The target is a hemerythrin domain-containing protein from Alphaproteobacteria: MLGIAEGILQDLHNDHSEVDSLMDRITGSGDGTEREALFEEMKTKLLAHAHAEQEVLYRPLEASRSEASRSFAHEGTNEHQILEKQLQKLSTEGDKTSEQWAAELKVLRELVEHHVKEEESTGFGCARHDFGKDELEAMAQRFQTRKAQLMTRVAA

The starting design is a 65-residue minibinder: QDLMEAYAELVERIEGYSDEEQVRELARFVLENLDRIDDDAGEVIAANAGMDYEELKKLGEELAQ

Computed backbone of the complex, before any changes:
Amino acid sequence: MLGIAEGILQDLHNDHSEVDSLMDRITGSGDGTEREALFEEMKTKLLAHAHAEQEVLYRPLEASRSEASRSFAHEGTNEHQILEKQLQKLSTEGDKTSEQWAAELKVLRELVEHHVKEEESTGFGCARHDFGKDELEAMAQRFQTRKAQLMTRVAA
Amino acid sequence: QDLMEAYAELVERIEGYSDEEQVRELARFVLENLDRIDDDAGEVIAANAGMDYEELKKLGEELAQ
């Protein structure tokens, strides 16, 4: 369809689906130990995803000749910073079963959903416009390699 | 409603459509919003349809007949 099978764009879409599933599982868990484990998994994956896409996709888009691409990338870079601050807040809270924590998670989810919605529409268009098919495949390799490195670092 | 917000809502809505239906919906969106889409935004939208912007505009005109 809208080129979801094109290199890094497929990887981004798959990661977004995985994070969404983890957020559902966190919300549906009543066990504090299980919720903590699910949250740490989601945190690790979301941080690695955000940092890798910033480096591999957003940085090149910030240098694009296209104003639409540059504007999208600058906005997304700011959104990454906001997402990371909210994620840090959630991470440092001791009681992940409280109503306050649940409300904070809902805010994170809304931030992630907004970011994903813009990325998978405008962002994918910018990427397809700026990069050829071979470039998107090469970016996928860099994205997966970088994400794996970051997941090892964050989990440590 | 902001143009790019409306575009994002469209893309989300048509995600499950066939490729052909998605392209037709993108073409209709371009035609309906032609006065608000500069060439740069038009090329970004067209890239998602697998077409250049002039082709997508032409398709929109044909679908409106």

No experiment stands behind these structures or binding outcomes; all are computed predictions.

What does E9M+V44M do to affinity for the target?

Prediction: It lowers it sharply. The binder's Glu9, in helix 1, has no steady target contact, while Val44, in helix 3, rests against the target's Gly125 and Cys126. With both methionines, no reliable bound arrangement emerges. Crowding at position 44 is plausible, but the substitutions are not tested separately.

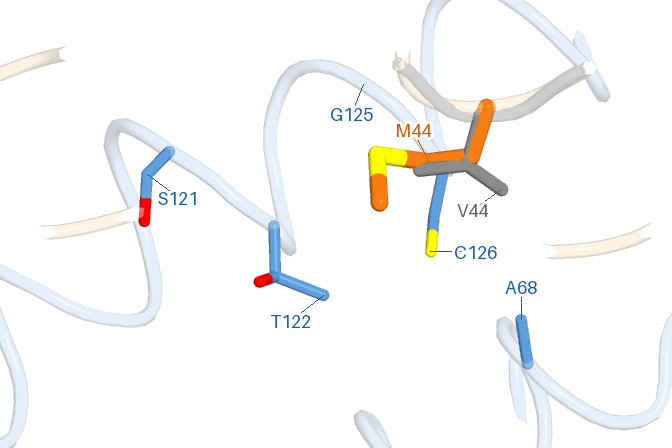
V44M near the target's Thr122, Gly125 and Cys126, with the old side chain gray, the new one orange and target residues blue. Dashes in these pictures mark polar contacts in a single prediction; the description keeps to bonds found in a majority of the models.

Weaker or stronger: the binder with E43K+A47N?

Prediction: Much weaker. In helix 3, Glu43 grazes the target's His129, and Ala47 sits against its Arg128 and His129. The variant cannot be placed confidently on the target. A new positive charge near Arg128 or extra bulk at position 47 could be responsible.

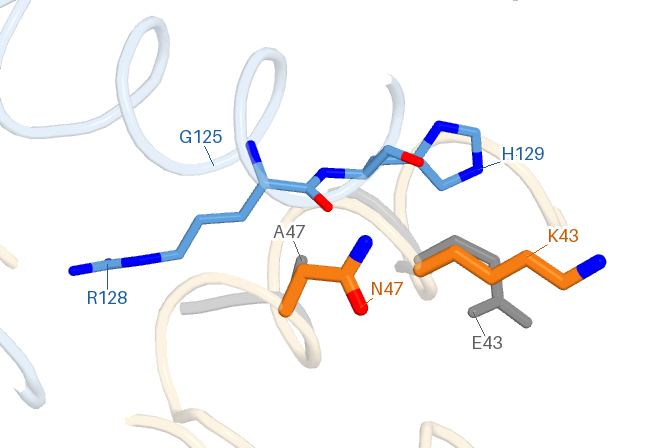
E43K+A47N beside the target's Gly125, Arg128 and His129.

Claim: the D19Y variant binds better than the working design. Agree or disagree?

Prediction: Disagree; it binds worse. Asp19, in helix 2, touches the target's Met1 and hydrogen-bonds to its backbone, whereas tyrosine makes no lasting contact. The binder's Asn48 also trades a hydrogen bond to the target's Gly125 for packing. An aromatic ring seems a poor replacement for the small carboxylate.

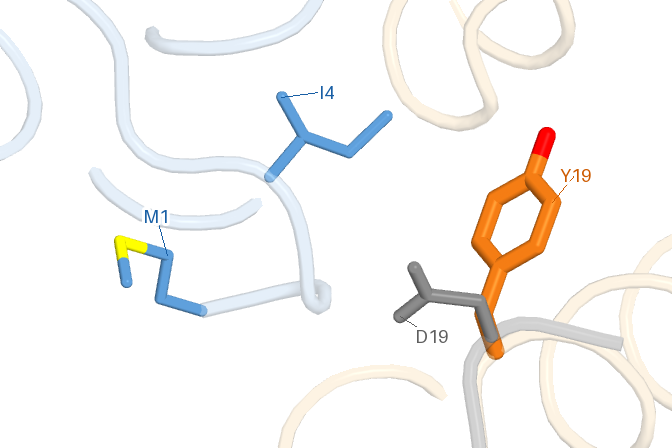
D19Y with the target's Met1 and Ile4.

Is A8N likely to hurt the interaction with the target?

Prediction: Yes, it likely does. Ala8, in helix 1, lies against the target's Lys117. Asparagine instead touches Glu118 and Ser121 and hydrogen-bonds to Ser121 and Thr122. Those bonds may not repay the cost of stripping water from an amide and losing a good helix former.

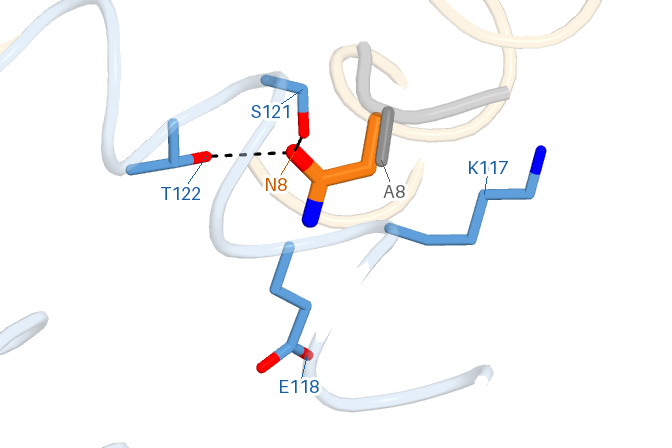
A8N among the target's Lys117, Glu118, Ser121 and Thr122.

How does E9D change affinity for the target?

Prediction: It raises it. Glu9 has no steady partner, but Asp9 forms a salt bridge with the target's Lys117. The shorter side chain probably holds the same charge in a better position. This variant becomes the working design.

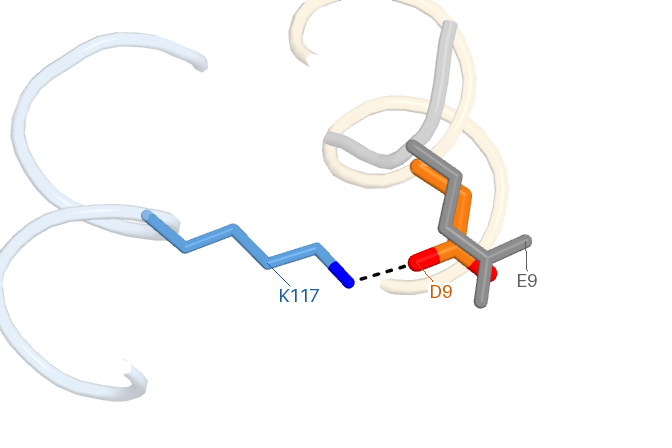
E9D and the target's Lys117.

Is the binder with G50L weaker or stronger?

Prediction: Far weaker. Gly50, in the loop after helix 3, makes no consistent target contact. Leucine reaches the target's Arg128, and the binder's Val23 and Asn48 gain packing too, so the contacts do not explain the result. The loop may need a backbone shape that glycine adopts most easily.

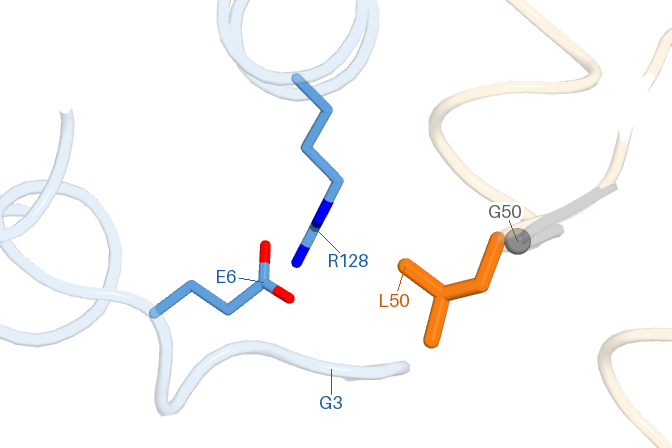
G50L near the target's Gly3, Glu6 and Arg128.

Claim: E15R+A49I improves on the working design. Agree or disagree?

Prediction: Agree, it binds better. In helix 1, Glu15 only brushes the target's His13, while Arg15 hydrogen-bonds to the backbones of its Leu2 and Glu120. In helix 3, Ile49 packs against the target's Met1 and Leu2, where alanine had no steady contact. Helix 2 also gains contacts with those two residues. Either substitution could be helping, and both are carried forward.

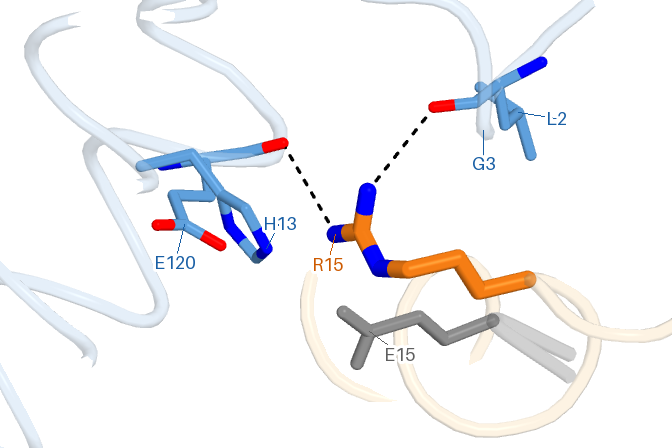
E15R with the target's Leu2, His13 and Glu120.

Would M4Y+D19F be likely to harm the interaction?

Prediction: Yes, it probably weakens it. Tyr4, in helix 1, keeps methionine's contact with the target's Thr122. Phe19 gives up aspartate's hydrogen bond and hardly reaches the target's Met1, which the binder's Val23 and Ile49 also lose. The resemblance to D19Y points toward position 19, without clearing Tyr4.

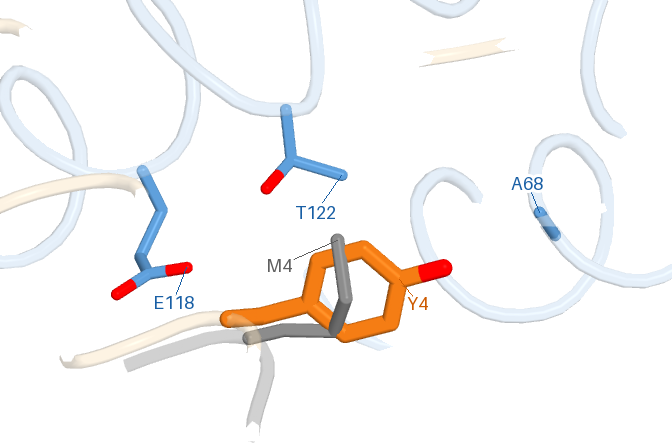
M4Y near the target's Ala68, Glu118 and Thr122.

What does I14L do to affinity?

Prediction: It leaves it about unchanged. At this helix 1 position, isoleucine and leucine both lean on the target's Leu2, suggesting that either hydrophobic shape serves. The working design keeps Ile14.

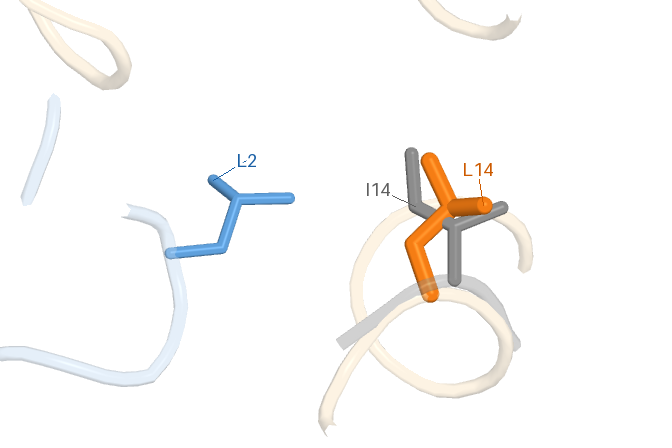
I14L beside the target's Leu2.

Weaker or stronger: the binder with R15I?

Prediction: Weaker. Isoleucine touches the target's Leu2 but cannot make arginine's hydrogen bonds to the Leu2 and Glu120 backbones. This step suggests that a long hydrogen-bond donor is worth more here than hydrophobic packing.

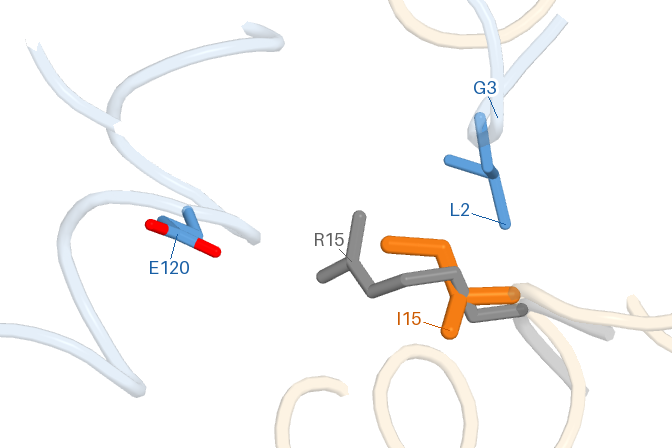
R15I with the target's Leu2, Gly3 and Glu120.

Claim: the M4W+I49A variant is a better binder than the working design. Agree or disagree?

Prediction: Agree, it binds more tightly. Trp4 meets the target's Thr122 as methionine did, perhaps covering more surface. Restoring Ala49 gives up most of the packing on the target's Met1 and Leu2, so isoleucine appears dispensable. The binder's Asp40 also loses a close approach to the target's like-charged Glu67. Neither substitution can be credited alone, and both enter the working design.

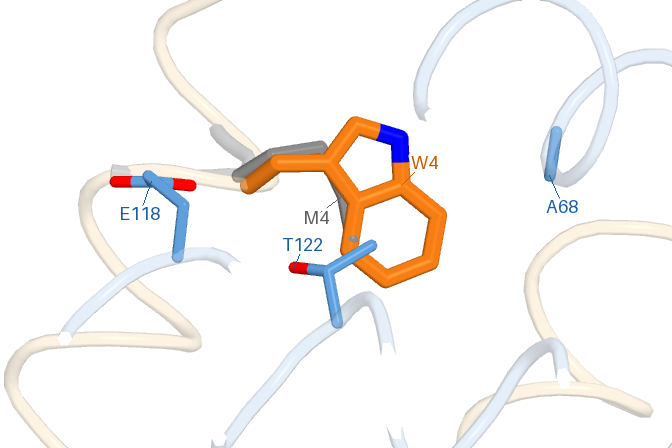
M4W near the target's Ala68, Glu118 and Thr122.

Is V44M+A47S likely to hurt the interaction?

Prediction: Yes, badly. Met44 keeps valine's contacts with the target's Gly125 and Cys126 but exchanges His129 for Thr122. Ser47 retains alanine's contacts and adds a hydrogen bond to the Gly125 backbone, while the binder's Asn48 stops packing on Gly125. A longer or more polar side chain may unsettle the close fit of helix 3.

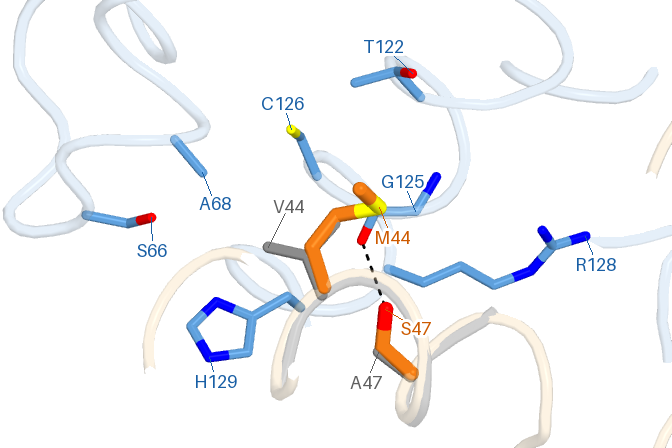
V44M+A47S with the target's Thr122, Gly125, Cys126, Arg128 and His129.

What happens to affinity with W4N+V44Q?

Prediction: It falls steeply. Asn4 only skims the target's Glu118 and Thr122, losing tryptophan's packing. Gln44 keeps valine's contacts and adds hydrogen bonds to the target's Ser66 and Ser69, but the binder's Asp40 and Asn48 lose some packing. Both positions may prefer nonpolar side chains, though their effects cannot be separated.

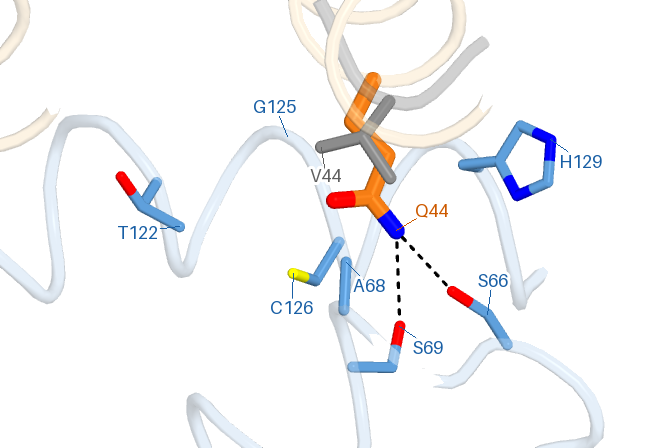
V44Q among the target's Ser66, Ser69, Gly125, Cys126 and His129.

Does D19E make the binder weaker or stronger?

Prediction: Neither. Asp19 now simply rests on the target's Met1, and glutamate does the same. The position seems to accept either acid more readily than an aromatic ring. Asp19 stays.

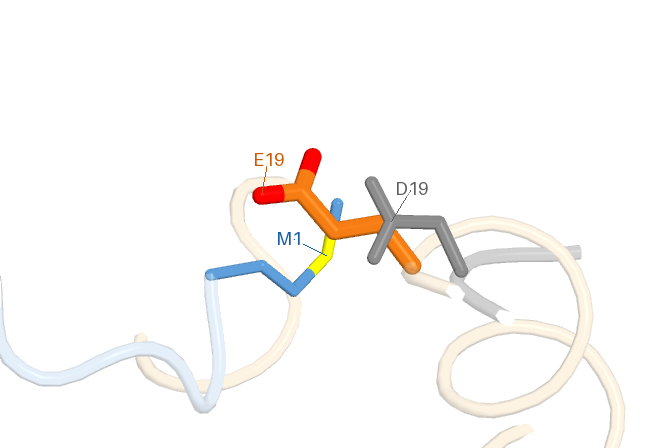
D19E beside the target's Met1.

Claim: I14E+Q22G makes a better binder than the working design. Agree or disagree?

Prediction: Disagree; it binds worse. Glu14 loses isoleucine's contact with the target's Leu2. In helix 2, Gln22 packs on that same leucine and hydrogen-bonds to its backbone, while glycine scarcely reaches it. Uncovering Leu2 from two sides is a likely cause, and glycine may also loosen the helix.

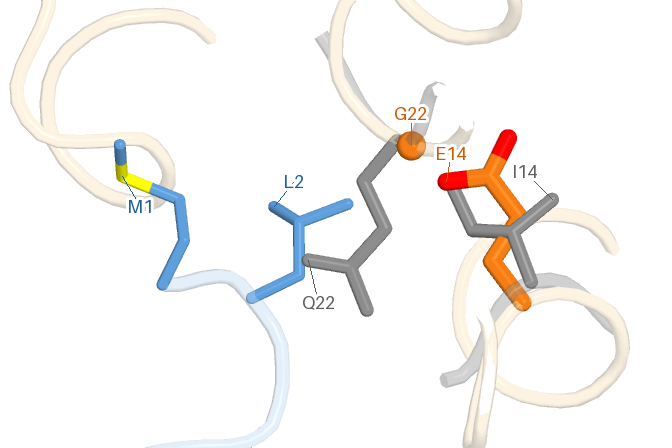
I14E+Q22G with the target's Met1 and Leu2.

Is V23P+A47L likely to damage the interaction?

Prediction: Yes, severely. Val23, in helix 2, touches the target's Met1, and Ala47 fits against its Arg128 and His129. After the substitutions, no dependable complex is found. Proline may disrupt its helix, leucine may be too large, or both.

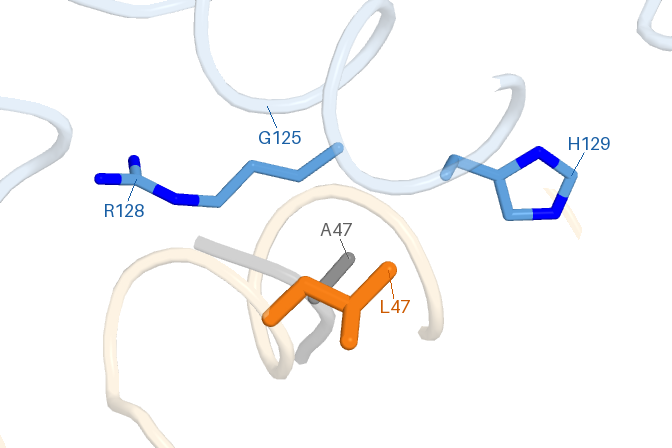
A47L near the target's Gly125, Arg128 and His129.

What does D40L do to affinity for the target?

Prediction: It lowers it greatly. Asp40, in helix 3, hydrogen-bonds to the target's Ser66 and to the backbones of Glu67 and Ala68, at the start of a target helix. Leucine's side chain can make none of these bonds, and the binder's placement becomes uncertain. The aspartate probably acts as an anchor.

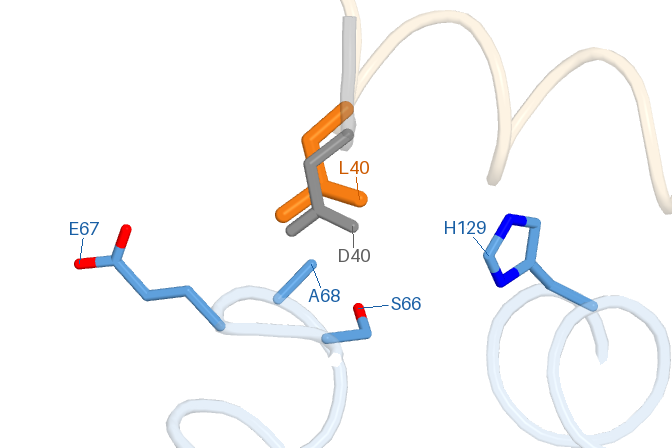
D40L with the target's Ser66, Glu67 and Ala68.

Weaker or stronger: the binder with E12D?

Prediction: Neither, to any clear degree. Glu12, in helix 1, packs on the target's Lys117 and forms a salt bridge with it. Aspartate keeps only the packing, perhaps at little cost because the binder's Asp9 also pairs with that lysine. Glu12 is retained.

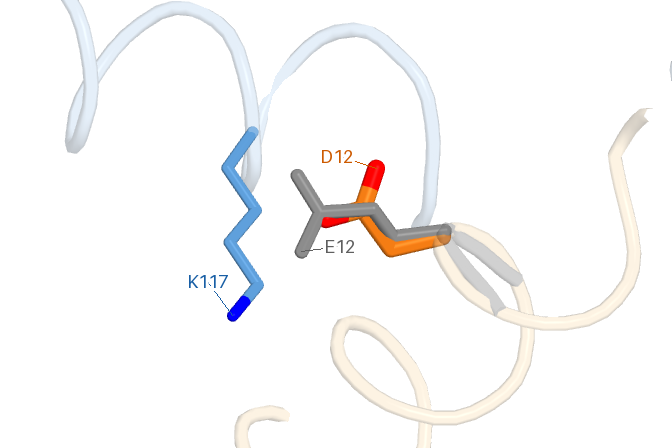
E12D and the target's Lys117.

Claim: the D40E variant binds better than the working design. Agree or disagree?

Prediction: Disagree; it binds less well. Glutamate preserves the hydrogen bonds to the target's Ser66, Glu67 and Ala68, but brings its charge close to that of Glu67. The binder's Asn48 also loses its packing on the target's Gly125. Length seems to matter here alongside hydrogen bonding, so Asp40 remains.

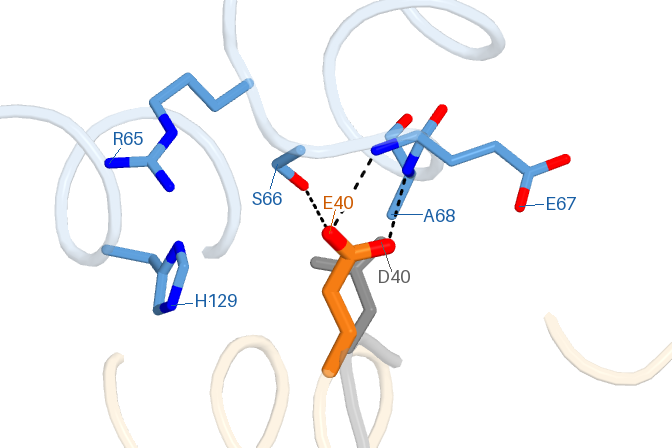
D40E with the target's Ser66, Glu67 and Ala68.

The best design overall is the working design, carrying M4W+E9D+E15R, with position 49 back at alanine. It has a confidently modelled interface and is predicted to bind far better than the start.

Its sequence is: QDLWEAYADLVERIRGYSDEEQVRELARFVLENLDRIDDDAGEVIAANAGMDYEELKKLGEELAQ

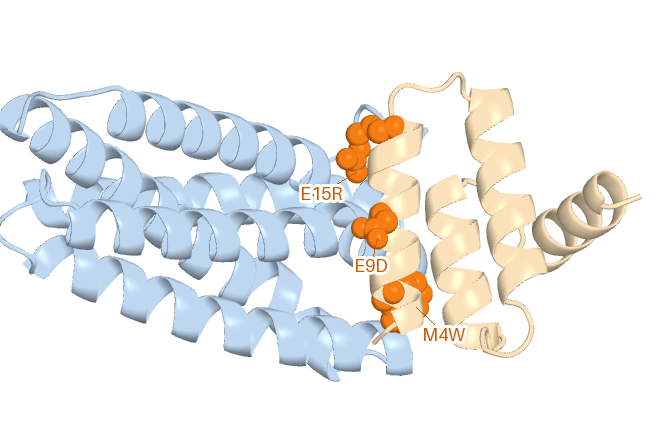
The final complex, with the target pale blue, the binder pale orange and side chains that differ from the start as orange spheres.

What does this target want from a binder?

In helix 3, the predictions favor a short hydrogen-bond acceptor, Asp40, facing the target's Ser66, Glu67 and Ala68. They also favor compact, nonpolar Val44 and Ala47 against its Gly125, Cys126, Arg128 and His129, although these positions are only changed in paired substitutions. The binder's Asn48, never varied, hydrogen-bonds to the target's Ser121 and Arg128.

In helix 1, they favor Asp9 opposite the target's Lys117, a small Ala8, and Arg15 reaching the target's backbone. Trp4 against the target's Thr122 is favored too, though its own contribution is not isolated. Around the target's Met1 and Leu2, the preferred binder residues are isoleucine or leucine at 14, either acid at 19, and probably Gln22.

The predictions argue against aromatic rings at 19, leucine or glutamate at 40, larger or polar residues at 44 and 47, and leucine in place of Gly50. Added contacts alone are a poor guide, since several variants gain them and are still predicted to bind worse.